# Fitting a minibinder to a dinitrogenase cofactor biosynthesis domain

A site built largely from glycine- and histidine-rich loops poses a chemical problem: a binder must cover an irregular surface while compensating polar groups for the water they lose. Here that surface belonged to a bacterial dinitrogenase iron-molybdenum cofactor biosynthesis domain-containing protein, and its partner was a helical minibinder of 91 residues.

Target sequence: MTTMKLAVPTMGEAGLEAQRAGHFGHCDRFTIVTIEDGKVLSETGVVENPPHESGGCLRPVGLLAGEGVDAIVAAGMGGRPLAGFNQAGITVYFDNVHPQVGDAAAAVAAGEAPVMDPSQACQHHH

Starting binder: HFESFEDAYSAVMDLVRRYAFFNPTAFRILQLMNEIDDEAEDDPEIRREFIEAAEEARREVERRGATRLEEILRIYYRILLRFYRRWKARQ

Backbone model:
């Protein structure tokens, strides 16, 4: 049995039908989705994201590491937070096409969301 | 007006984070914001200049009386992109 706890940056209330936030850390909260043997479970958790606090782009890394998540799915991030997540043992998946939490989680579960690497973190300058 | 980089950054993020998956301009702003955030971690000058650019964008929206989302987003993108390109050219 393979179980992964995936954090999904969320706007509004948590849940599989919730809207994703476009940024990995500037979000209302994180929906915690459990993926078990490649399947998205219906029960979700939540990690509240406290209102604007200091700590810069690495603040979400400490928050999520403290909650014991295994991964995050994001529409992009800079190189510093990417390195931080990886150093904390949190895998970063890339998905910029699914606006709902559950659909992004399903893409990760299906192996359709690539693992982000440093070259992908720096590719969008236009 | 904004008192800190964090306040200015959050204000821009509040504007765009809801629309990134539905609006290409919002997504482009988010990509740019990720680049600015990386540079801002270690550079007090880009932090100060970003505050000024975000204020310029907010004032331009107010001056034009812009109320449509796309117009507001294009004003922000234009001003922030111009600021960042000028910053990068100086590096």

All structures were computed and all outcomes inferred from them, with nothing measured. Each round mutated the incumbent, the best binder so far, and mutations were carried forward only where stated.

## Round 1: R18M + F21W

The backbone of binder Arg18, in helix 1, hydrogen-bonded to target Gln19. Phe21, in the following loop, lay against target Arg20, Gly22, Ala75, Asn96 and Pro99. The calculation disfavored the pair. No reliable binding geometry emerged, so contacts could not explain the loss.

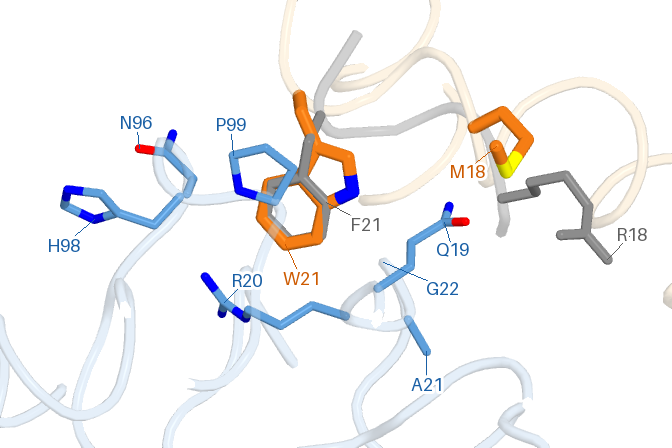
R18M + F21W near target Gln19, Arg20 and Pro99, with old side chains gray, new ones orange and target residues blue. The close-ups each come from a single predicted structure, whose polar contacts are dashed; the text follows the consensus of the predictions, so the two can differ.

## Round 2: R17F + D38E

Binder Arg17, in helix 1, touched target Met11 and His26, bonded backbone to backbone with Gly22 and formed a salt bridge with Asp28. Binder Asp38, in helix 2, hydrogen-bonded to the target backbone at Gly79 and Arg80. Predicted binding was weaker. The binder could not be placed confidently, and either mutation might have been responsible.

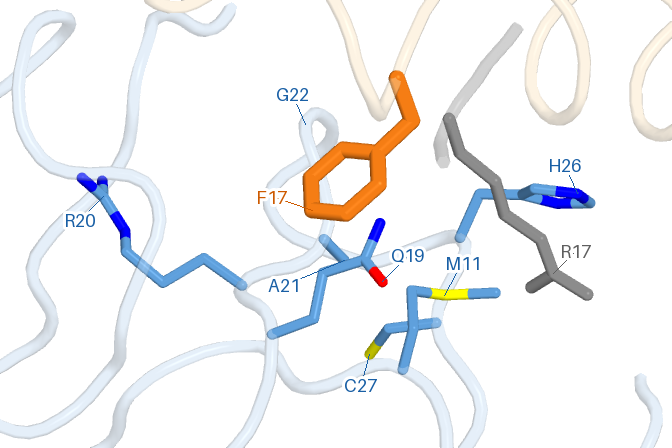
R17F beside target Met11, Gly22 and His26.

## Round 3: F21D + E41S

An acid replaced the binder's Phe21 ring, while helix 2 lost Glu41, which rested against target Cys57 and Arg80. The combination was predicted to be severely damaging. No dependable complex was obtained, though putting a charge in the ring's sheltered position was a plausible cost.

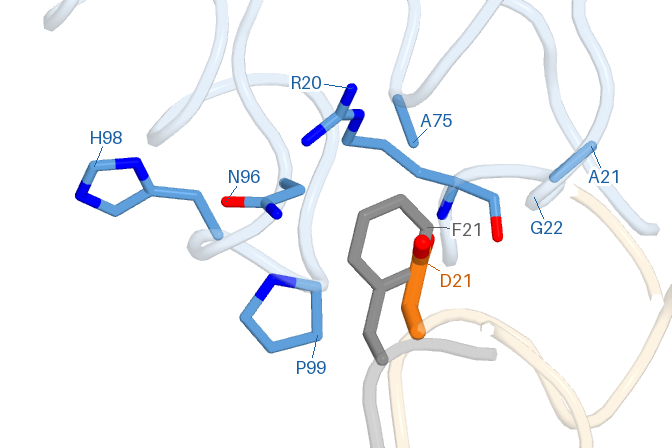
F21D among target Arg20, Ala75, Asn96 and Pro99.

## Round 4: D7E + F22V

Binder Asp7, in helix 1, had no lasting target contact, and loop residue Phe22 touched target Pro99. The mutations were predicted to be tolerated. Neither new side chain engaged the target, suggesting that Phe22's contact was dispensable.

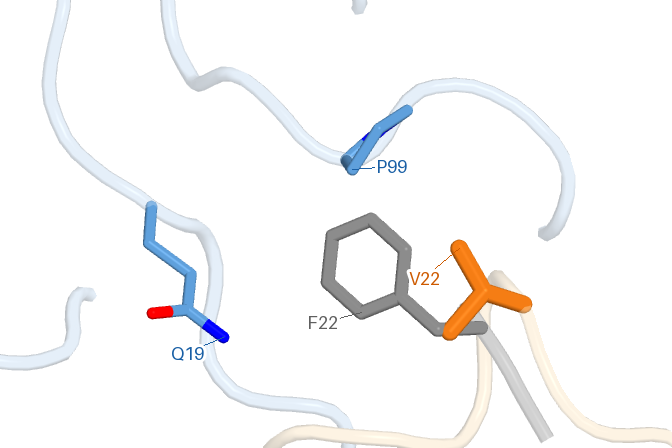
F22V near target Gln19 and Pro99.

## Round 5: F22L + D37L

Leucines replaced binder Phe22, next to target Pro99, and helix 2 residue Asp37, next to target Cys57. Predicted binding was far weaker, with no trustworthy arrangement of the partners. Since position 22 had accepted valine, suspicion fell on the loss of the acid at 37.

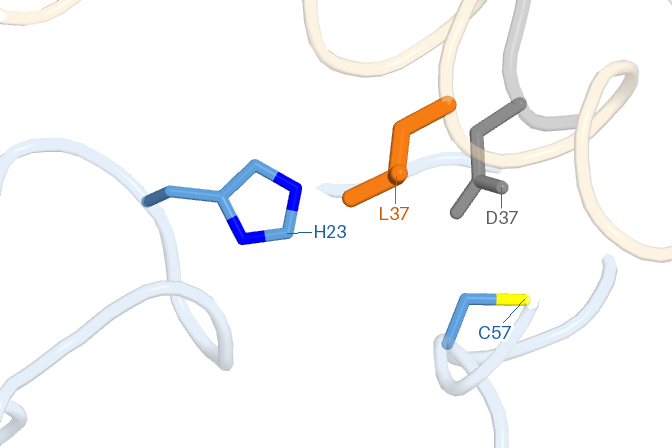
D37L beside target His23 and Cys57.

## Round 6: R17N + K88R

Binder Arg17, the salt-bridge partner of target Asp28, became a short amide. Lys88, in helix 4, had no persistent contact. The calculation strongly favored this variant, which became the incumbent.

Asn17 gave up the salt bridge but kept the backbone bond, touched target Ala21 and hydrogen-bonded to the main chain of Gly22, His23 and His26. Binder Tyr9 gained a hydrogen bond to target His23, while Arg88 merely grazed target His125. An amide can both donate and accept hydrogen bonds, which probably suited this loop, although R17N was not tested alone.

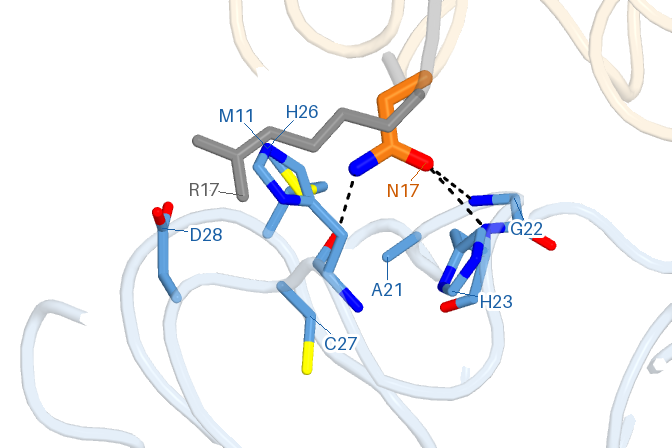
R17N with target Gly22, His23, His26 and Asp28.

## Round 7: Y9F + N17Q

In helix 1, Tyr9 lost the hydroxyl available to target His23, and Asn17, bonded to the target loop, grew by a methylene. Predicted binding was essentially unchanged. Phe9 brushed target His23, and Gln17 still bonded to the backbone of target Gly22, His23 and His26, although binder Arg18 and Phe21 lost some contacts. The amide seemed to matter more than its exact reach.

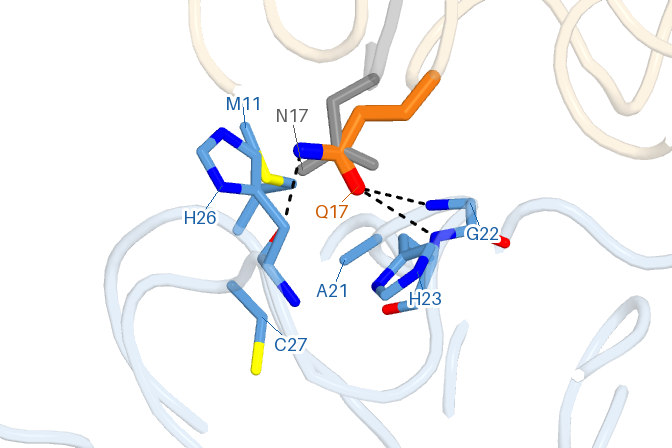
N17Q beside target Gly22, His23 and His26.

## Round 8: Y9F + D37E

The mutation of Tyr9, the hydrogen-bond partner of target His23, was now paired with lengthening binder Asp37, which touched target Cys57. Predicted binding was stronger, and both mutations entered the incumbent.

Glu37 kept its contact and reached target His23 with a hydrogen bond, while Phe9 leaned against that histidine. The longer acid may have taken over the hydroxyl's role, but the gain could only be assigned to the pair.

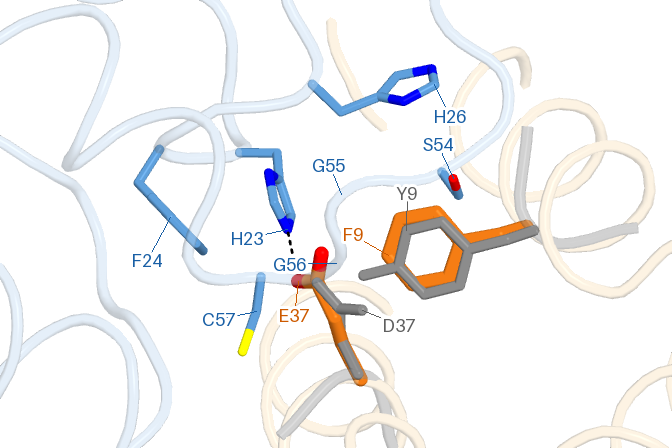
Y9F + D37E around target His23 and Cys57.

## Round 9: L81H + R88Y

In the incumbent's helix 4, Leu81 touched target His125 and Arg88 hydrogen-bonded to target His124. The calculation showed no clear preference. His81 and Tyr88 rested against the same respective partners, suggesting that the hydrogen bond was replaceable.

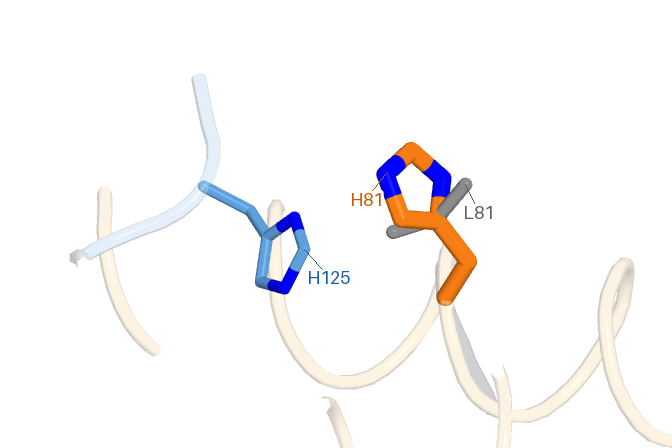
L81H next to target His125.

## Round 10: Y77H + R85K

Also in helix 4, Tyr77 skimmed target His125 and Arg85 bonded to the backbone of target His126. The pair was predicted to be tolerated. Neither replacement held a steady contact, so the target's terminal histidines probably contributed little here.

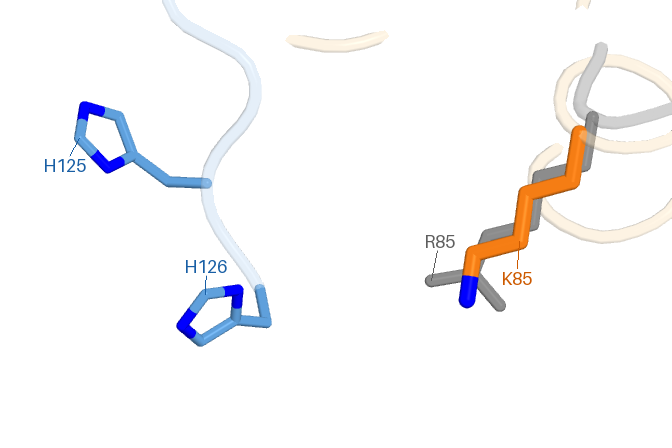
R85K near target His125 and His126.

## Round 11: F21W + R85T

Binder Phe21 now touched target Ala21 and His98 alongside its original partners, and Arg85 held target His126. This variant was disfavored by the calculation. Trp21 added a hydrogen bond to the backbone of target Arg20 but lost Ala21 and His98, and Thr85 disengaged. Because Lys85 had disengaged without apparent cost, a poorer fit of the larger ring was the likelier cause.

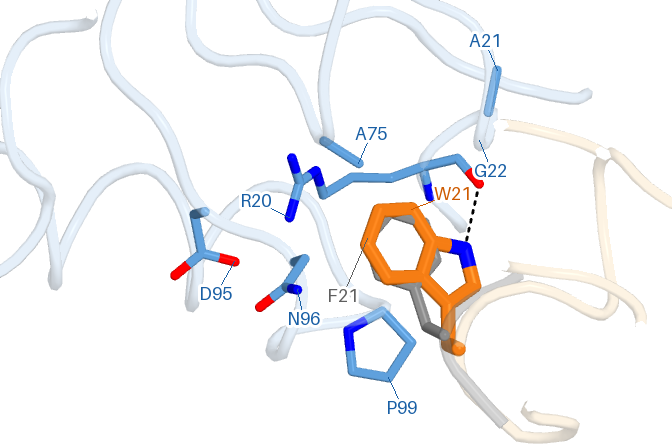
F21W among target Arg20, Ala21, Asn96 and Pro99.

## Round 12: R28E + R88K

Binder Arg28, in helix 2, scarcely reached target His125, while Arg88 bonded to target His124. Predicted binding stayed about level. Glu28 grazed both histidines, Lys88 lost contact, and binder Gln31 gained a bond to the backbone of target Ala75. Charge at position 28 appeared to matter little.

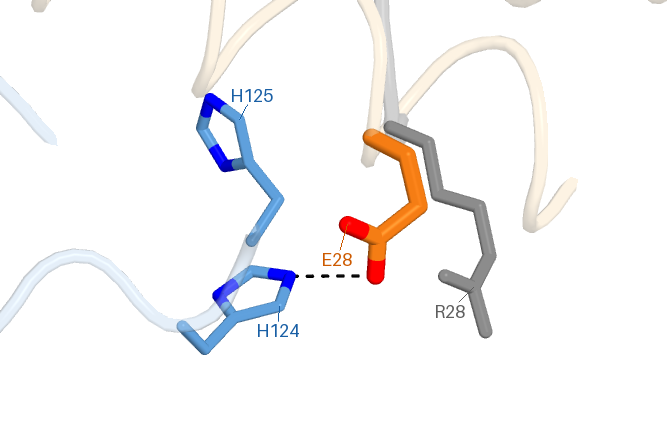
R28E near target His124 and His125.

## Round 13: N17Y + Y77W

Larger aromatics replaced binder Asn17, bonded to the target loop's backbone, and Tyr77, at the fringe of target His125. The pair was predicted to be damaging. Tyr17 lay against target Met11, Ala21 and His26 but kept only the backbone-to-backbone bond with Gly22, and Trp77 made no lasting contact. Ring packing apparently could not replace the amide's hydrogen bonds, consistent with the Phe17 variant.

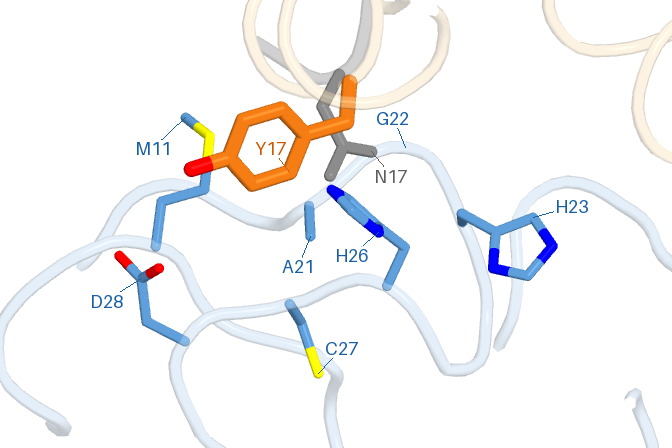
N17Y beside target Met11, Ala21, Gly22 and His26.

## Round 14: F9N + N34I

Binder Phe9 rested on target His23. Asn34, in helix 2, hydrogen-bonded to that histidine and touched target Met77. Predicted binding weakened. Asn9 lost contact, and Ile34 met only target Gly76 and Met77. Both mutations withdrew a partner from His23, a likely shared cause.

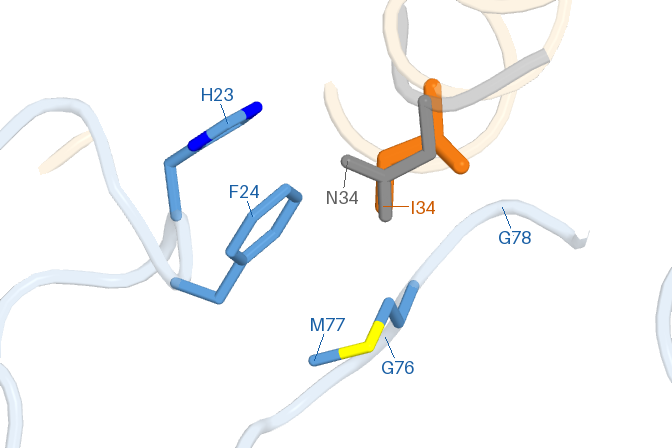
N34I near target His23, Gly76 and Met77.

## Round 15: Q31H + D38H

In helix 2, Gln31 bonded to target Gln123 and touched His125, while Asp38 sat against target Gly78 and hydrogen-bonded with Arg80. The calculation strongly disfavored the two histidines. His31 shifted to target Cys122, and His38 only brushed target Gly78 through Arg80. Losing a compact carboxylate suited to backbone NH groups was a plausible explanation, though not an isolated one.

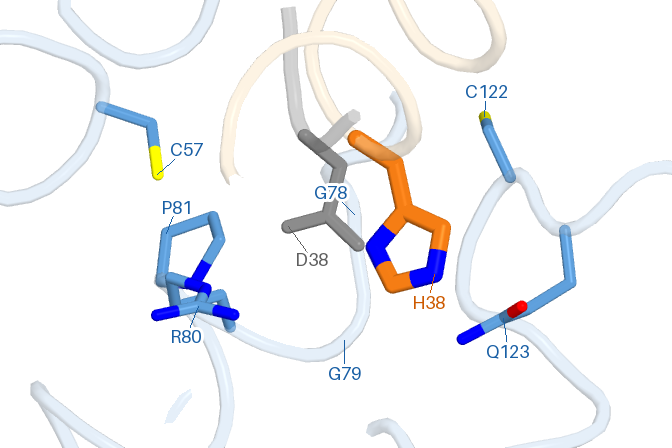
D38H facing target Gly78, Gly79 and Arg80.

## Round 16: Q31T + L32T

Binder Gln31 and Leu32 both touched target His125, and Gln31 also bonded to target Gln123. Threonines were predicted to be tolerated. Both lost contact with the target, which pointed further toward position 38 as the source of the previous round's penalty.

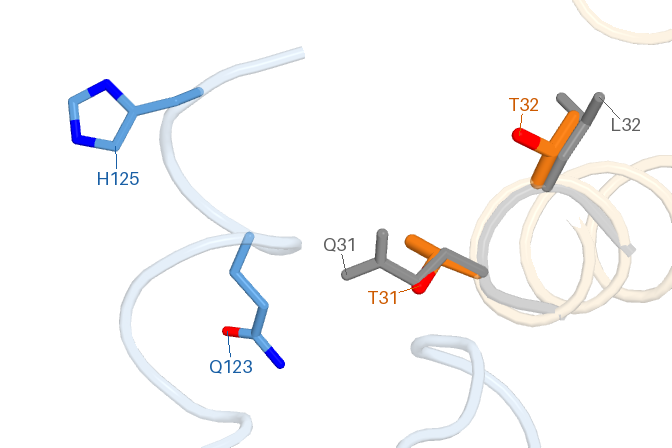
Q31T + L32T near target Gln123 and His125.

## Round 17: N34F + D42E

In helix 2, Asn34 bonded to target His23 and Asp42 formed a salt bridge with target Arg80. The calculation was indifferent to the exchange. Glu42 preserved the bridge, while Phe34 spread across target His23, Phe24, Gly76, Met77 and Cys122. Broader packing may have offset the missing hydrogen bond, and unlike Ile34, the ring still reached His23.

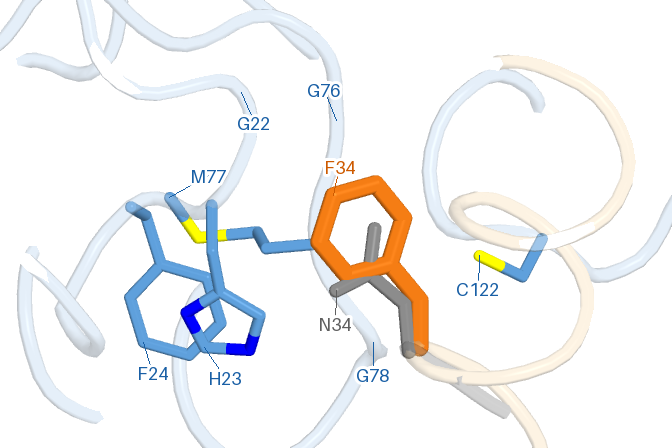
N34F among target His23, Phe24, Met77 and Cys122.

## Round 18: F21D + F22N

Polar residues replaced both rings of the binder loop: Phe21, lodged between target loops, and Phe22, against target Pro99. Predicted binding fell sharply. Asp21 touched target Asn96 through Pro99 but left Arg20, Ala21, Gly22 and Ala75, and Asn22 disengaged. As in round 3, a small acid seemed a poor substitute for the bridging ring.

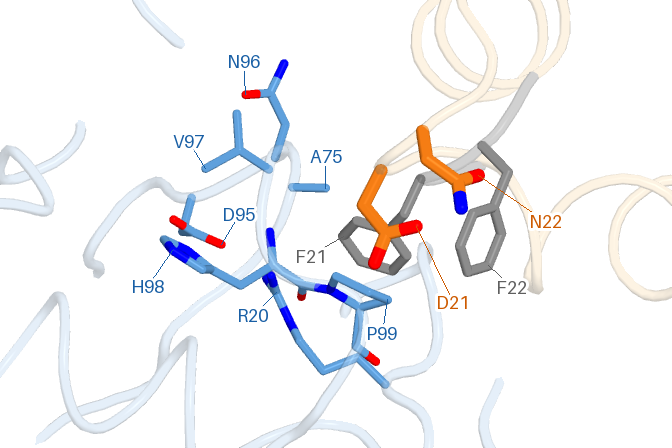
F21D + F22N near target Arg20, Ala75, Asn96 and Pro99.

## Round 19: E6D + A20R

In helix 1, Glu6 touched target Glu53 and Ala20 lightly met target Gly22. The mutations were predicted to be highly damaging. Asp6 moved to target Ser54, and binder Arg20 pressed against target Gly22. Binder Asn17 lost target Ala21, and Arg18 lost contacts with target Met11 and Gln19. The bulky arginine may have displaced its neighbors, but E6D could not be excluded.

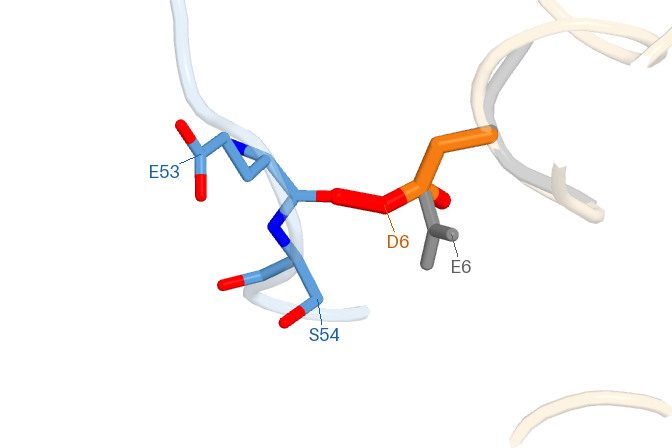
E6D beside target Glu53 and Ser54.

## What the predictions favored

The best design overall came from round 8 and carried Y9F + R17N + D37E + K88R. Its predicted binding was far stronger than the start's, and its interface was modelled with confidence.

Final binder: HFESFEDAFSAVMDLVNRYAFFNPTAFRILQLMNEIEDEAEDDPEIRREFIEAAEEARREVERRGATRLEEILRIYYRILLRFYRRWRARQ

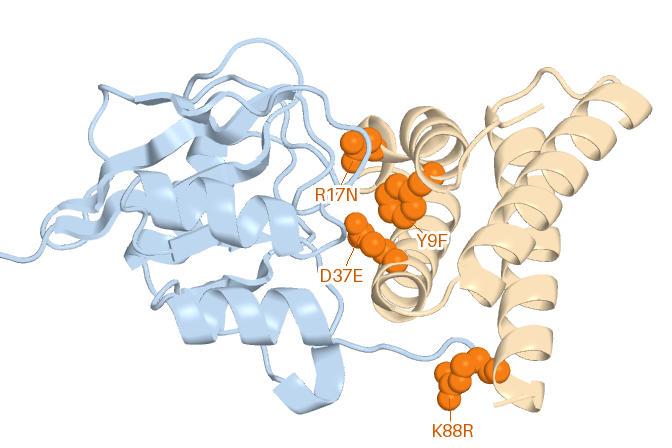
The final complex, with the target pale blue, the binder pale orange and side chains differing from the start as orange spheres.

Because mutations came in pairs, individual preferences remained inferences. The predictions favored an amide, asparagine or glutamine, at binder position 17 to meet the backbone of target Gly22, His23 and His26, and phenylalanine at 21 to span the neighboring loops. They favored surrounding target His23 with binder Phe9, Glu37 and either asparagine or phenylalanine at 34. Near target Arg80, the best variants kept aspartate at 38 and an acid at 42.

The changes to avoid were those seen in disfavored variants: aromatics at 17, tryptophan or aspartate at 21, leucine at 37, larger residues at 38, and the pairs F9N + N34I and E6D + A20R. Position 22 and the contacts with the target's histidine tail appeared to leave the most freedom.